Side-chain swaps in a minibinder against an archaeal protein

The target is an N-acetyltransferase domain-containing protein from unclassified Euryarchaeota.

Target sequence: MAVTPWTIRPIEEGDAPEILLLARSLDKWFNAEGLTKMSHDLRRHEGFVAVRGIRLVGFVTWEPLPSRRANLSWMGVAEAEQGRGIGKGLLEALVRAVRREGVTAVEVSTVADAVDYEPYERTRAFYRAMGFVDERVDPRFWGTGDDRYDRLVLRLDVAPGPDAPDPTP

Starting binder sequence: MSRKKLFRSKKRKYGDFIYYIASEEGKGDIVFQFKDPLTGEYEVDFIELEKVNEEEAVKKAKEAIDEYIKEKEKKYKKR

Modelled complex:
């Protein structure tokens, strides 16, 4: 049986509940506090979804930062759909969109390398494979009391458009 | 696999509110979004259930809107 191809489109009105339902299913990466914050961010952040047929299978969101930067705020791909290039496609759509806005770098925050938890290792590996480089570590950024962990900030430079007239960047 | 039933995020109405629901049959969670008719702003909420079907999801979304109205009583009295 042929698998319906996936496509990427901008987030639309009414997508937020399906995005959050998908994020809820990714409980190795998103806890209740994260889902609450995501629900607020989805009202203001722009982004894209990946869709297979009528099923939402991935998402990415972003917000502007000072100094012509953008923060990649939330990203996820349905567990059954991982490893099929969807995350790469979402990131490429994000980069094209923020380039049009004059953004010169995308930041993303994730759990630092010192945390030995395999899903976070996969997250870091994905971003590094996409060309993100380590920019800084903010010590004890997340958590409370003695249960704190470091934030790793990764950066992806956004190349300017071509020098000569070209079809698209 | 597409065998699991999805409660589609289709536009629904409850009084002057517009709302959307997402849930999968057999999951313990309902996610819904509603648009405040006075501000035009969207609110998103989660409701945990032991078992979900569409009828129960709609009932819970309406209850959440009713509680939202109650919590915002001052705003709605002013209209």
């Amino acid at each position: 049986m042929a698998v319906t191809p996936w496509t990427i489109r901008p987030i639309e009105e009414g997508d937020a509940p399906e995005i959050l339902l998908l994020a809820r299913s990714l409980d190795k990466w998103f806890n209740a506090e994260g889902l609450t914050k995501m629900s607020h961010d989805l009202r203001r952040h722009e982004g894209f979804v990946a869709v297979r047929g009528i099923r939402l299978v991935g998402f990415v969101t972003w917000e502007p930062l000072p100094s012509r930067r953008a923060n990649l705020s939330w990203m996820g791909v349905a567990e059954a759909e991982q490893g099929r290039g969807i995350g790469k496609g979402l990131l490429e759509a994000l980069v094209r969109a923020v380039r049009r806005e004059g953004v010169t770098a995308v930041e993303v925050s994730t759990v630092a390398d010192a945390v030995d938890y395999e899903p976070y290792e996969r997250t870091r590996a994905f971003y590094r494979a996409m060309g993100f480089v380590d920019e800084r570590v903010d010590p004890r950024f997340w958590g409370t009391g003695d249960d704190r962990y470091d934030r790793l900030v990764l950066r992806l430079d956004v190349a300017p458009g071509p020098d000569a007239p070209d079809p698209t960047p | 696999m597409s065998r699991k039933k999805l409660f589609r995020s289709k536009k629904r109405k409850y009084g002057d509110f517009i709302y959307y629901i997402a849930s999968e049959e057999g999951k313990g969670d309902i996610v819904f979004q509603f648009k405040d008719p006075l501000t035009g702003e969207y609110e998103v909420d989660f409701i945990e259930l032991e078992k979900v079907n569409e009828e129960e999801a709609v009932k819970k979304a309406k209850e959440a809107i009713d509680e939202y109205i109650k919590e915002k009583e001052k705003k709605y009295k002013k209209r």

All structures here are computer models, and all effects on binding are predicted from them rather than measured.

The first round combines Ala22→Arg and Glu41→Tyr. The binder's Ala22, on the second strand, rests against Pro17, Glu18 and Leu21 of a target helix, while Glu41, on the fourth, has no stable contact. Predicted engagement of the target falls sharply, and both swaps are dropped. No reliable pose emerges. Arginine may be too long for the space alanine fills, though the tyrosine could also be responsible.

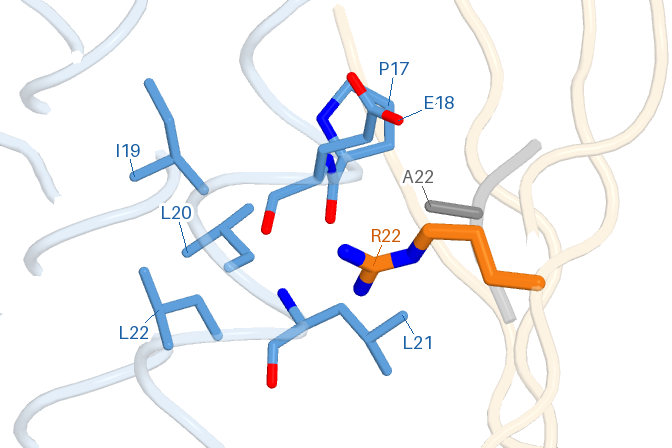
Ala22→Arg overlaid on the earlier pose near target Pro17, Glu18 and Leu21, with the old side chain gray, the new one orange and target residues blue. Here and below, any dashes link polar atoms that lie close in one sampled model; the description keeps to bonds found in a majority of the models.

The next round makes Met1→Ser and Lys27→Tyr, at two loop positions without a lasting hold on the target. Predicted affinity improves greatly, and this variant becomes the best design so far. Ser1 only grazes target Ser25, but Tyr27 lies against target Arg24, which loses its packing with binder Asp29 and its salt bridge to binder Glu48. The binder's Val44 gains packing and a backbone hydrogen bond with target Arg43. An aromatic ring is a good partner for arginine's flat, charged end, which may explain the gain, although neither swap is tested alone.

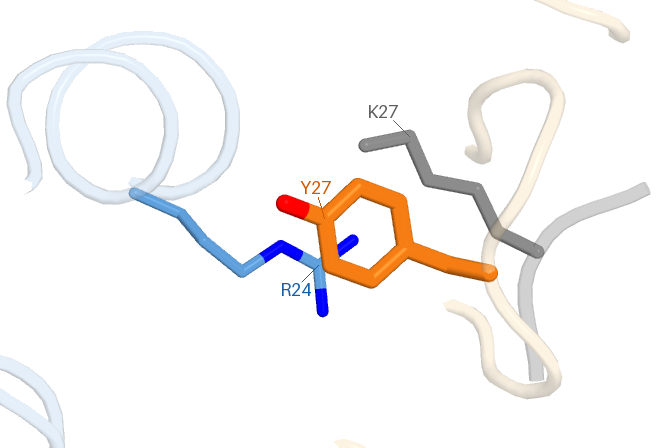
Lys27→Tyr beside target Arg24, with the old binder overlaid on the new pose.

Ser9→Asn changes a loop residue that hydrogen bonds to the backbone of target Gly14, packs against target Glu18 and forms a backbone hydrogen bond with it. With this swap, the binder is expected to outbind the best design so far, and it takes its place. Asn9 keeps the Gly14 bond and the packing, and now bonds to Glu18 through its side chain. The longer amide probably reaches the glutamate more comfortably.

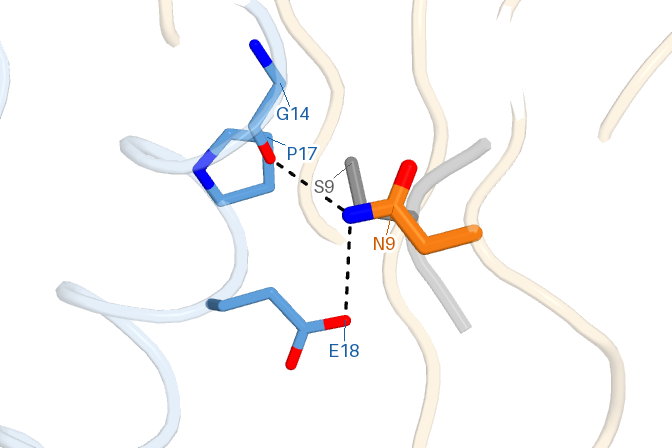
Ser9→Asn with target Gly14, Pro17 and Glu18.

Gln33→Glu alters a third-strand residue that hydrogen bonds to the backbone of target Gly14 and leans on target Pro17. The predicted effect on binding is neutral, and glutamine stays. Glu33 makes both of the same contacts, presumably because it has nearly the same shape and can also accept a hydrogen bond.

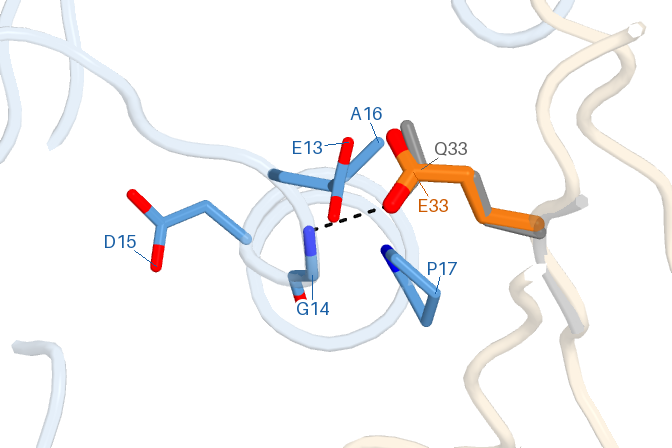
Gln33→Glu beside target Gly14 and Pro17.

Ser23→Gly and Val31→Ala come together. The loop residue Ser23 just brushes target Leu21, while Val31, on the third strand, sits against target Pro17, Leu20 and Leu21. Modelled engagement strengthens, and both swaps are carried forward. Gly23 still brushes Leu21, Ala31 keeps Pro17 and Leu20, and binder Val44 now also reaches target Leu42. Smaller side chains may let the sheet settle more snugly on the target's helices, but the credit cannot be divided between them.

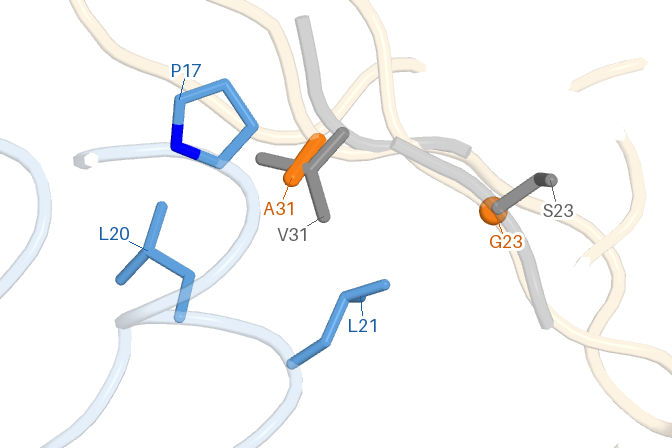
Val31→Ala and Ser23→Gly near target Pro17, Leu20 and Leu21.

The following round pairs Arg3→Leu with Gln33→Glu. Arg3 is in a loop with no stable target contact, and Gln33 still meets target Gly14 and Pro17. Computed affinity declines, so neither swap is kept. Leu3 makes no lasting contact either, while Glu33 preserves the glutamine's contacts and adds a hydrogen bond to the backbone of target Ala16. The earlier neutral result for glutamate casts suspicion on the leucine, but the contacts offer no reason.

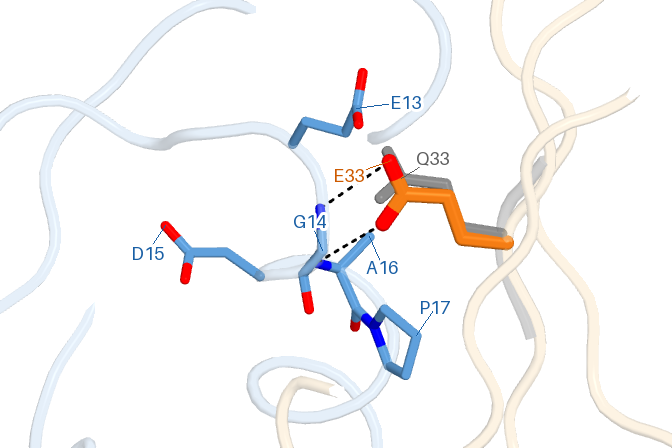
Gln33→Glu near the target segment from Glu13 to Pro17.

Tyr42→Thr is then tried with Lys51→Glu. Tyr42, on the fourth strand, packs against target Glu13 and hydrogen bonds to it, whereas the loop residue Lys51 has no regular partner on the target. Carrying both, the binder is predicted to fall far short of the best design so far, which stands. Thr42 merely skims target Arg43, Glu51 finds no partner, and binder Glu24 loses target Leu21 and Arg24. Threonine seems too short to reach Glu13, and the charge reversal may add to the cost.

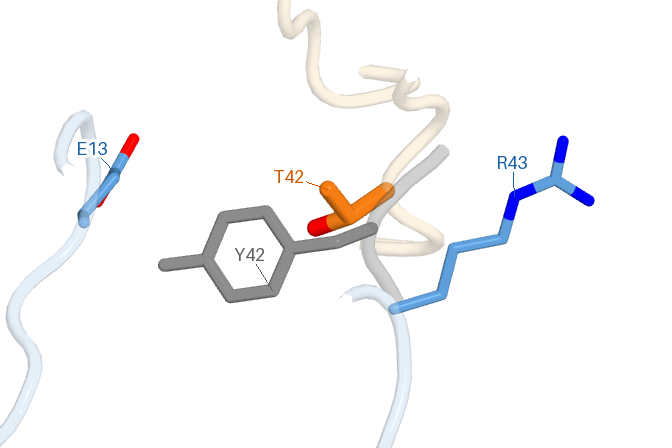
Tyr42→Thr with target Glu13 and Arg43.

Asn9→Asp and Ala22→Val change two residues facing the same target helix, where Asn9 now rests on Glu18 and Ala22 on Pro17 and Leu21. The predicted effect is strongly negative, and the pair is discarded. Asp9 loses contact, Val22 touches Glu18 as well as alanine's partners, and binder Tyr20 loses its hydrogen bond to target Glu13. Aspartate may be repelled by Glu18, and the branched valine may crowd the helix. Either could account for the loss.

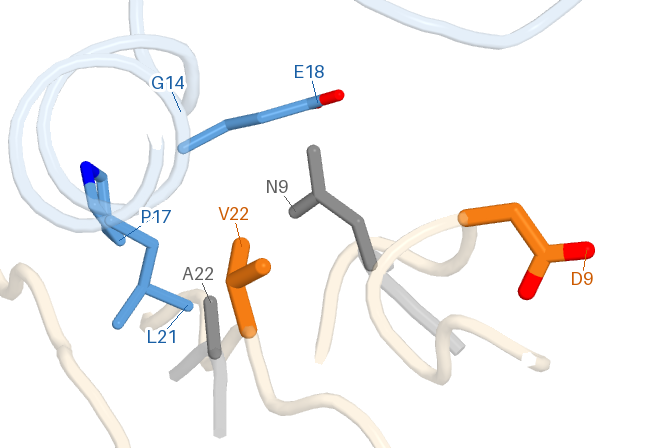
Ala22→Val and Asn9→Asp near target Gly14, Pro17, Glu18 and Leu21.

Tyr42→Thr is next made alone, replacing the ring and hydroxyl that meet target Glu13. Predicted engagement weakens, and tyrosine is retained. Thr42 again only skims target Arg43, and binder Val44 slips off target Leu42. This supports the idea that the position needs tyrosine's reach. The drop is smaller than with Lys51→Glu alongside, suggesting that the latter has a cost of its own.

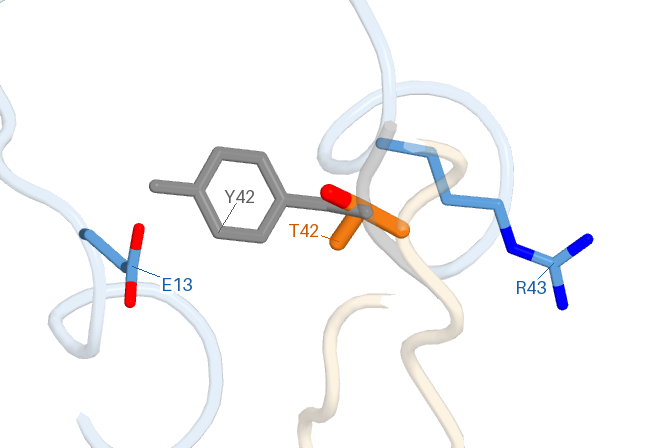
Tyr42→Thr shown with target Glu13 and Arg43.

Gln33→Glu, at the contact with target Gly14 and Pro17, is now tested alone in the current design. Predicted affinity holds steady, and the swap is not adopted. Glu33 keeps both contacts and bonds to the backbone of target Ala16, but binder Lys35 loses its salt bridge to target Glu13 and binder Tyr42 its hydrogen bond to the same residue. Gain and losses may roughly cancel.

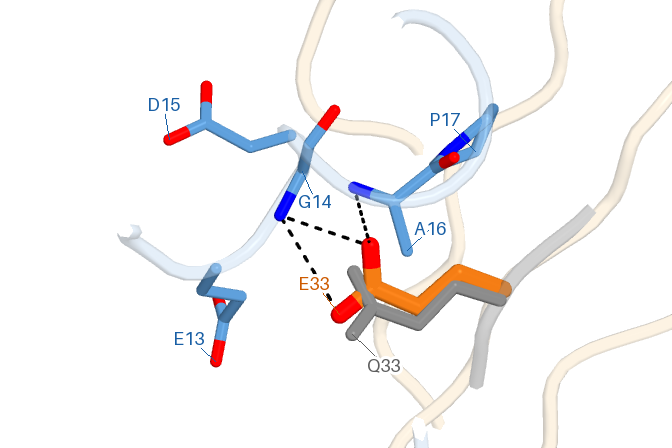
Gln33→Glu with target Glu13, Gly14, Ala16 and Pro17.

Another round joins Glu24→Gly and Ala31→Leu. The binder's loop residue Glu24 lies against target Leu21 and forms a salt bridge with target Arg24, while Ala31 covers target Pro17 and Leu20. With these swaps, the binder is expected to do much worse than the best design so far, and both are set aside. The model gives no dependable pose. Glycine cannot form the salt bridge, and leucine may overfill a tight site, but their effects cannot be separated.

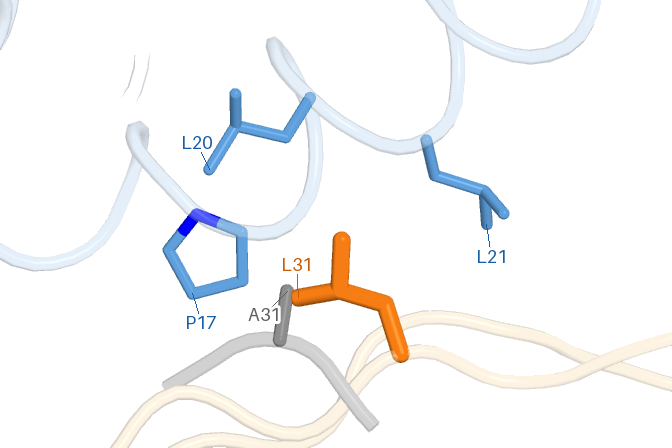
Ala31→Leu near target Pro17, Leu20 and Leu21.

Glu24→Arg reverses the charge of the binder residue that meets target Leu21 and Arg24. The computed effect is negative, so glutamate remains. The new arginine hardly reaches Leu21, and the salt bridge is gone. A positive side chain facing the target's arginine probably trades attraction for repulsion.

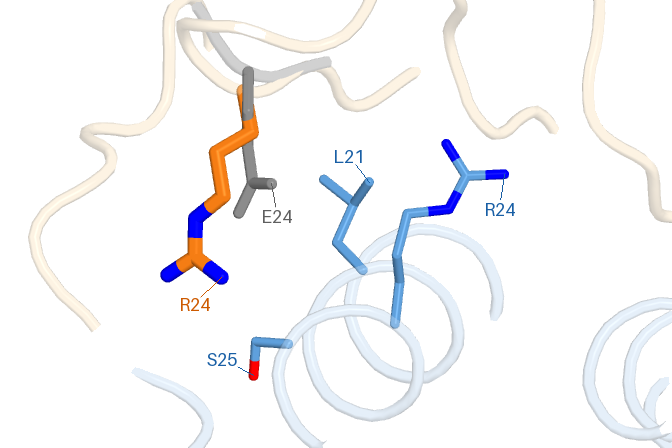
Binder Glu24→Arg beside target Leu21, Arg24 and Ser25.

Glu43→Pro replaces a fourth-strand residue that forms a salt bridge with target Arg43. Modelled engagement drops steeply, and the swap is rejected. Pro43 has no stable contact, the pose shifts, and binder Ala22 and Glu24 both leave target Leu21. Besides removing the charge, proline lacks a backbone amide hydrogen and may distort the strand right beside Val44.

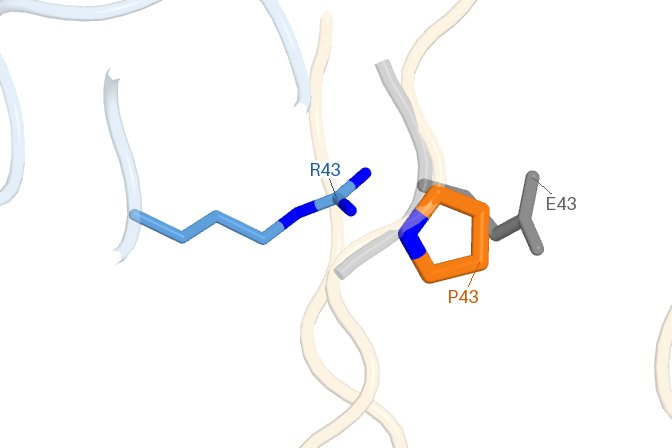
Binder Glu43→Pro near target Arg43, with the old binder overlaid on the new pose.

Arg3→Leu is made by itself, at a loop position with no persistent target contact. Predicted affinity falls greatly, and arginine is kept. Leu3 also stays clear of the target, yet binder Lys5 loses its salt bridge to target Glu18 and binder Asn9 its packing there. The effect appears indirect, perhaps through the loop's shape or charge. The contacts do not explain why the loss is larger than when Gln33→Glu accompanies it.

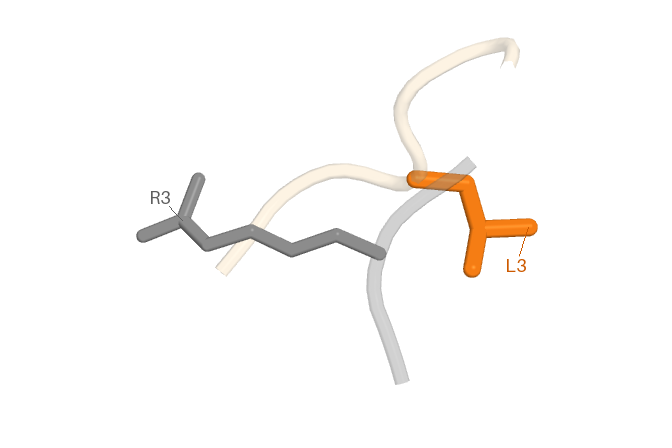
Arg3→Leu with the old binder overlaid on the new pose and no target residue near enough to be drawn.

Tyr42→Lys and Val44→Trp both change the fourth strand. Tyr42 holds target Glu13, while Val44 nestles among target Ala16, Ser39, Leu42 and Arg43 and makes a backbone hydrogen bond to the last. So altered, the binder is predicted to trail the best design so far by a wide margin, and neither swap survives. No trustworthy pose is found. Tryptophan may be too large for valine's niche, and lysine, although opposite in charge to Glu13, lacks the tyrosine ring.

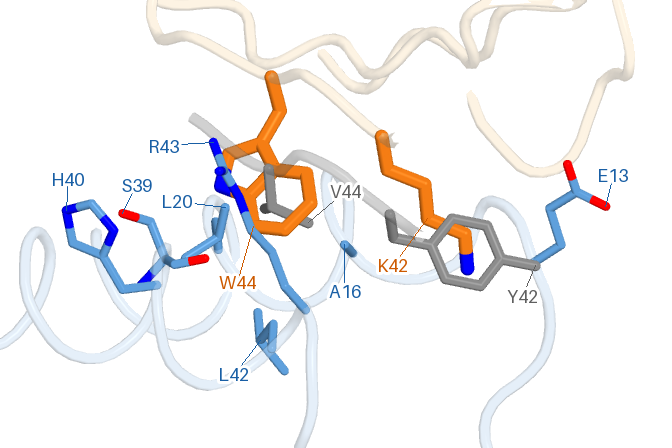
Val44→Trp and Tyr42→Lys among target Glu13, Ala16, Ser39, Leu42 and Arg43.

Gln33→Met and Glu43→Tyr replace, respectively, the residue bonded to the backbone of target Gly14 and the salt-bridge partner of target Arg43. Their predicted effect is strongly negative, and the design is left as it was. Met33 packs against target Glu13, Ala16 and Pro17, and Tyr43 against Arg43, but both polar links vanish, and binder Tyr42 leaves Glu13 for target Leu42. Packing apparently fails to replace those links, though which swap matters more is unresolved.

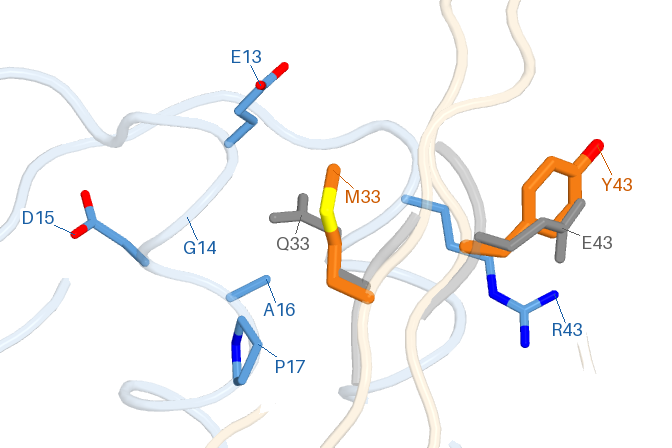
Gln33→Met and Glu43→Tyr near target Glu13, Gly14, Ala16, Pro17 and Arg43.

Asp45→Met changes a fourth-strand residue that only lightly touches target Ser39 and Arg43. Predicted engagement weakens markedly, and aspartate stays. Met45 finds no stable contact and the pose moves, with binder Lys5 and Asn9 releasing target Glu18. A negative charge near Arg43 may help orient the binder, but such faint contacts do not account for so large a loss.

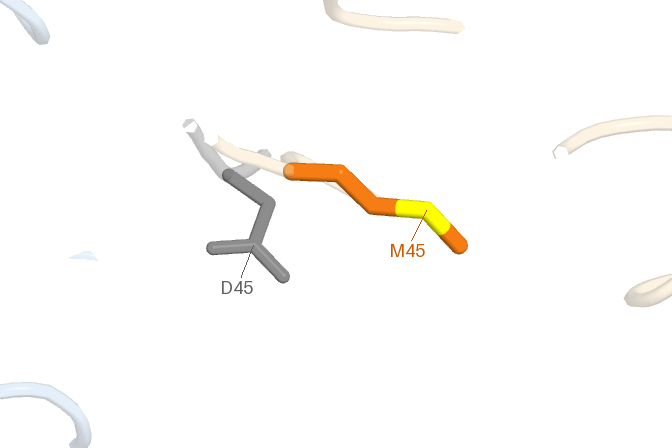
Asp45→Met with the old binder overlaid on the new pose and no target residue within drawing range.

The best design overall carries Met1→Ser, Ser9→Asn, Ser23→Gly, Lys27→Tyr and Val31→Ala. It is predicted to bind far better than the starting design, and its interface is modelled with confidence.

Final binder sequence: SSRKKLFRNKKRKYGDFIYYIAGEEGYGDIAFQFKDPLTGEYEVDFIELEKVNEEEAVKKAKEAIDEYIKEKEKKYKKR

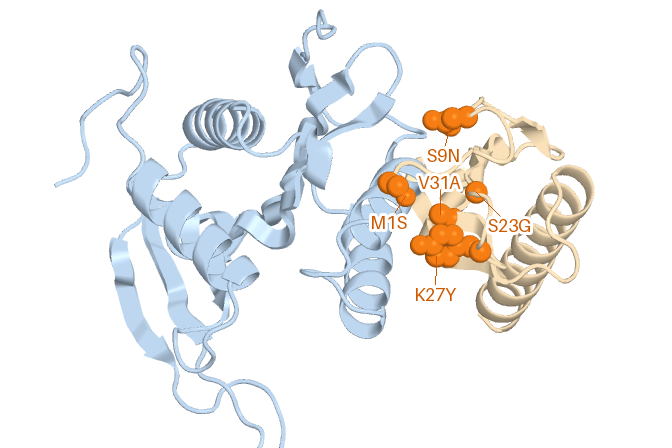
The whole final complex, with the target pale blue, the binder pale orange and the side chains that differ from the start as orange spheres.

Against this target, the predictions favor a close-fitting sheet over the hydrophobic patch formed by target Pro17, Leu20 and Leu21. Small side chains at binder positions 22 and 31 cover it, helped by Phe46, while binder Val44 fills the niche beside target Ala16 and Leu42. Every variant with more bulk at 22, 31 or 44 fares much worse, although each also carries a second swap.

Around this patch, the predictions favor partners matched to the target's charges. Target Arg24 is met by the binder's acidic Glu24 and Asp29 and aromatic Tyr27, and target Arg43 by binder Glu43. Target Glu13 takes hydrogen bonds from binder Tyr20 and Tyr42 and a salt bridge from Lys35, while target Glu18 is served by binder Lys5 and the neutral Asn9. At binder position 33, glutamine and glutamate bond to the target backbone and do about equally well. The predictions argue against placing like charges opposite these target residues, shortening Tyr42, putting proline at position 43 or trading polar links for packing alone. They also favor keeping binder Arg3 and Asp45, where hydrophobic replacements are costly even though neither residue has much direct contact with the target.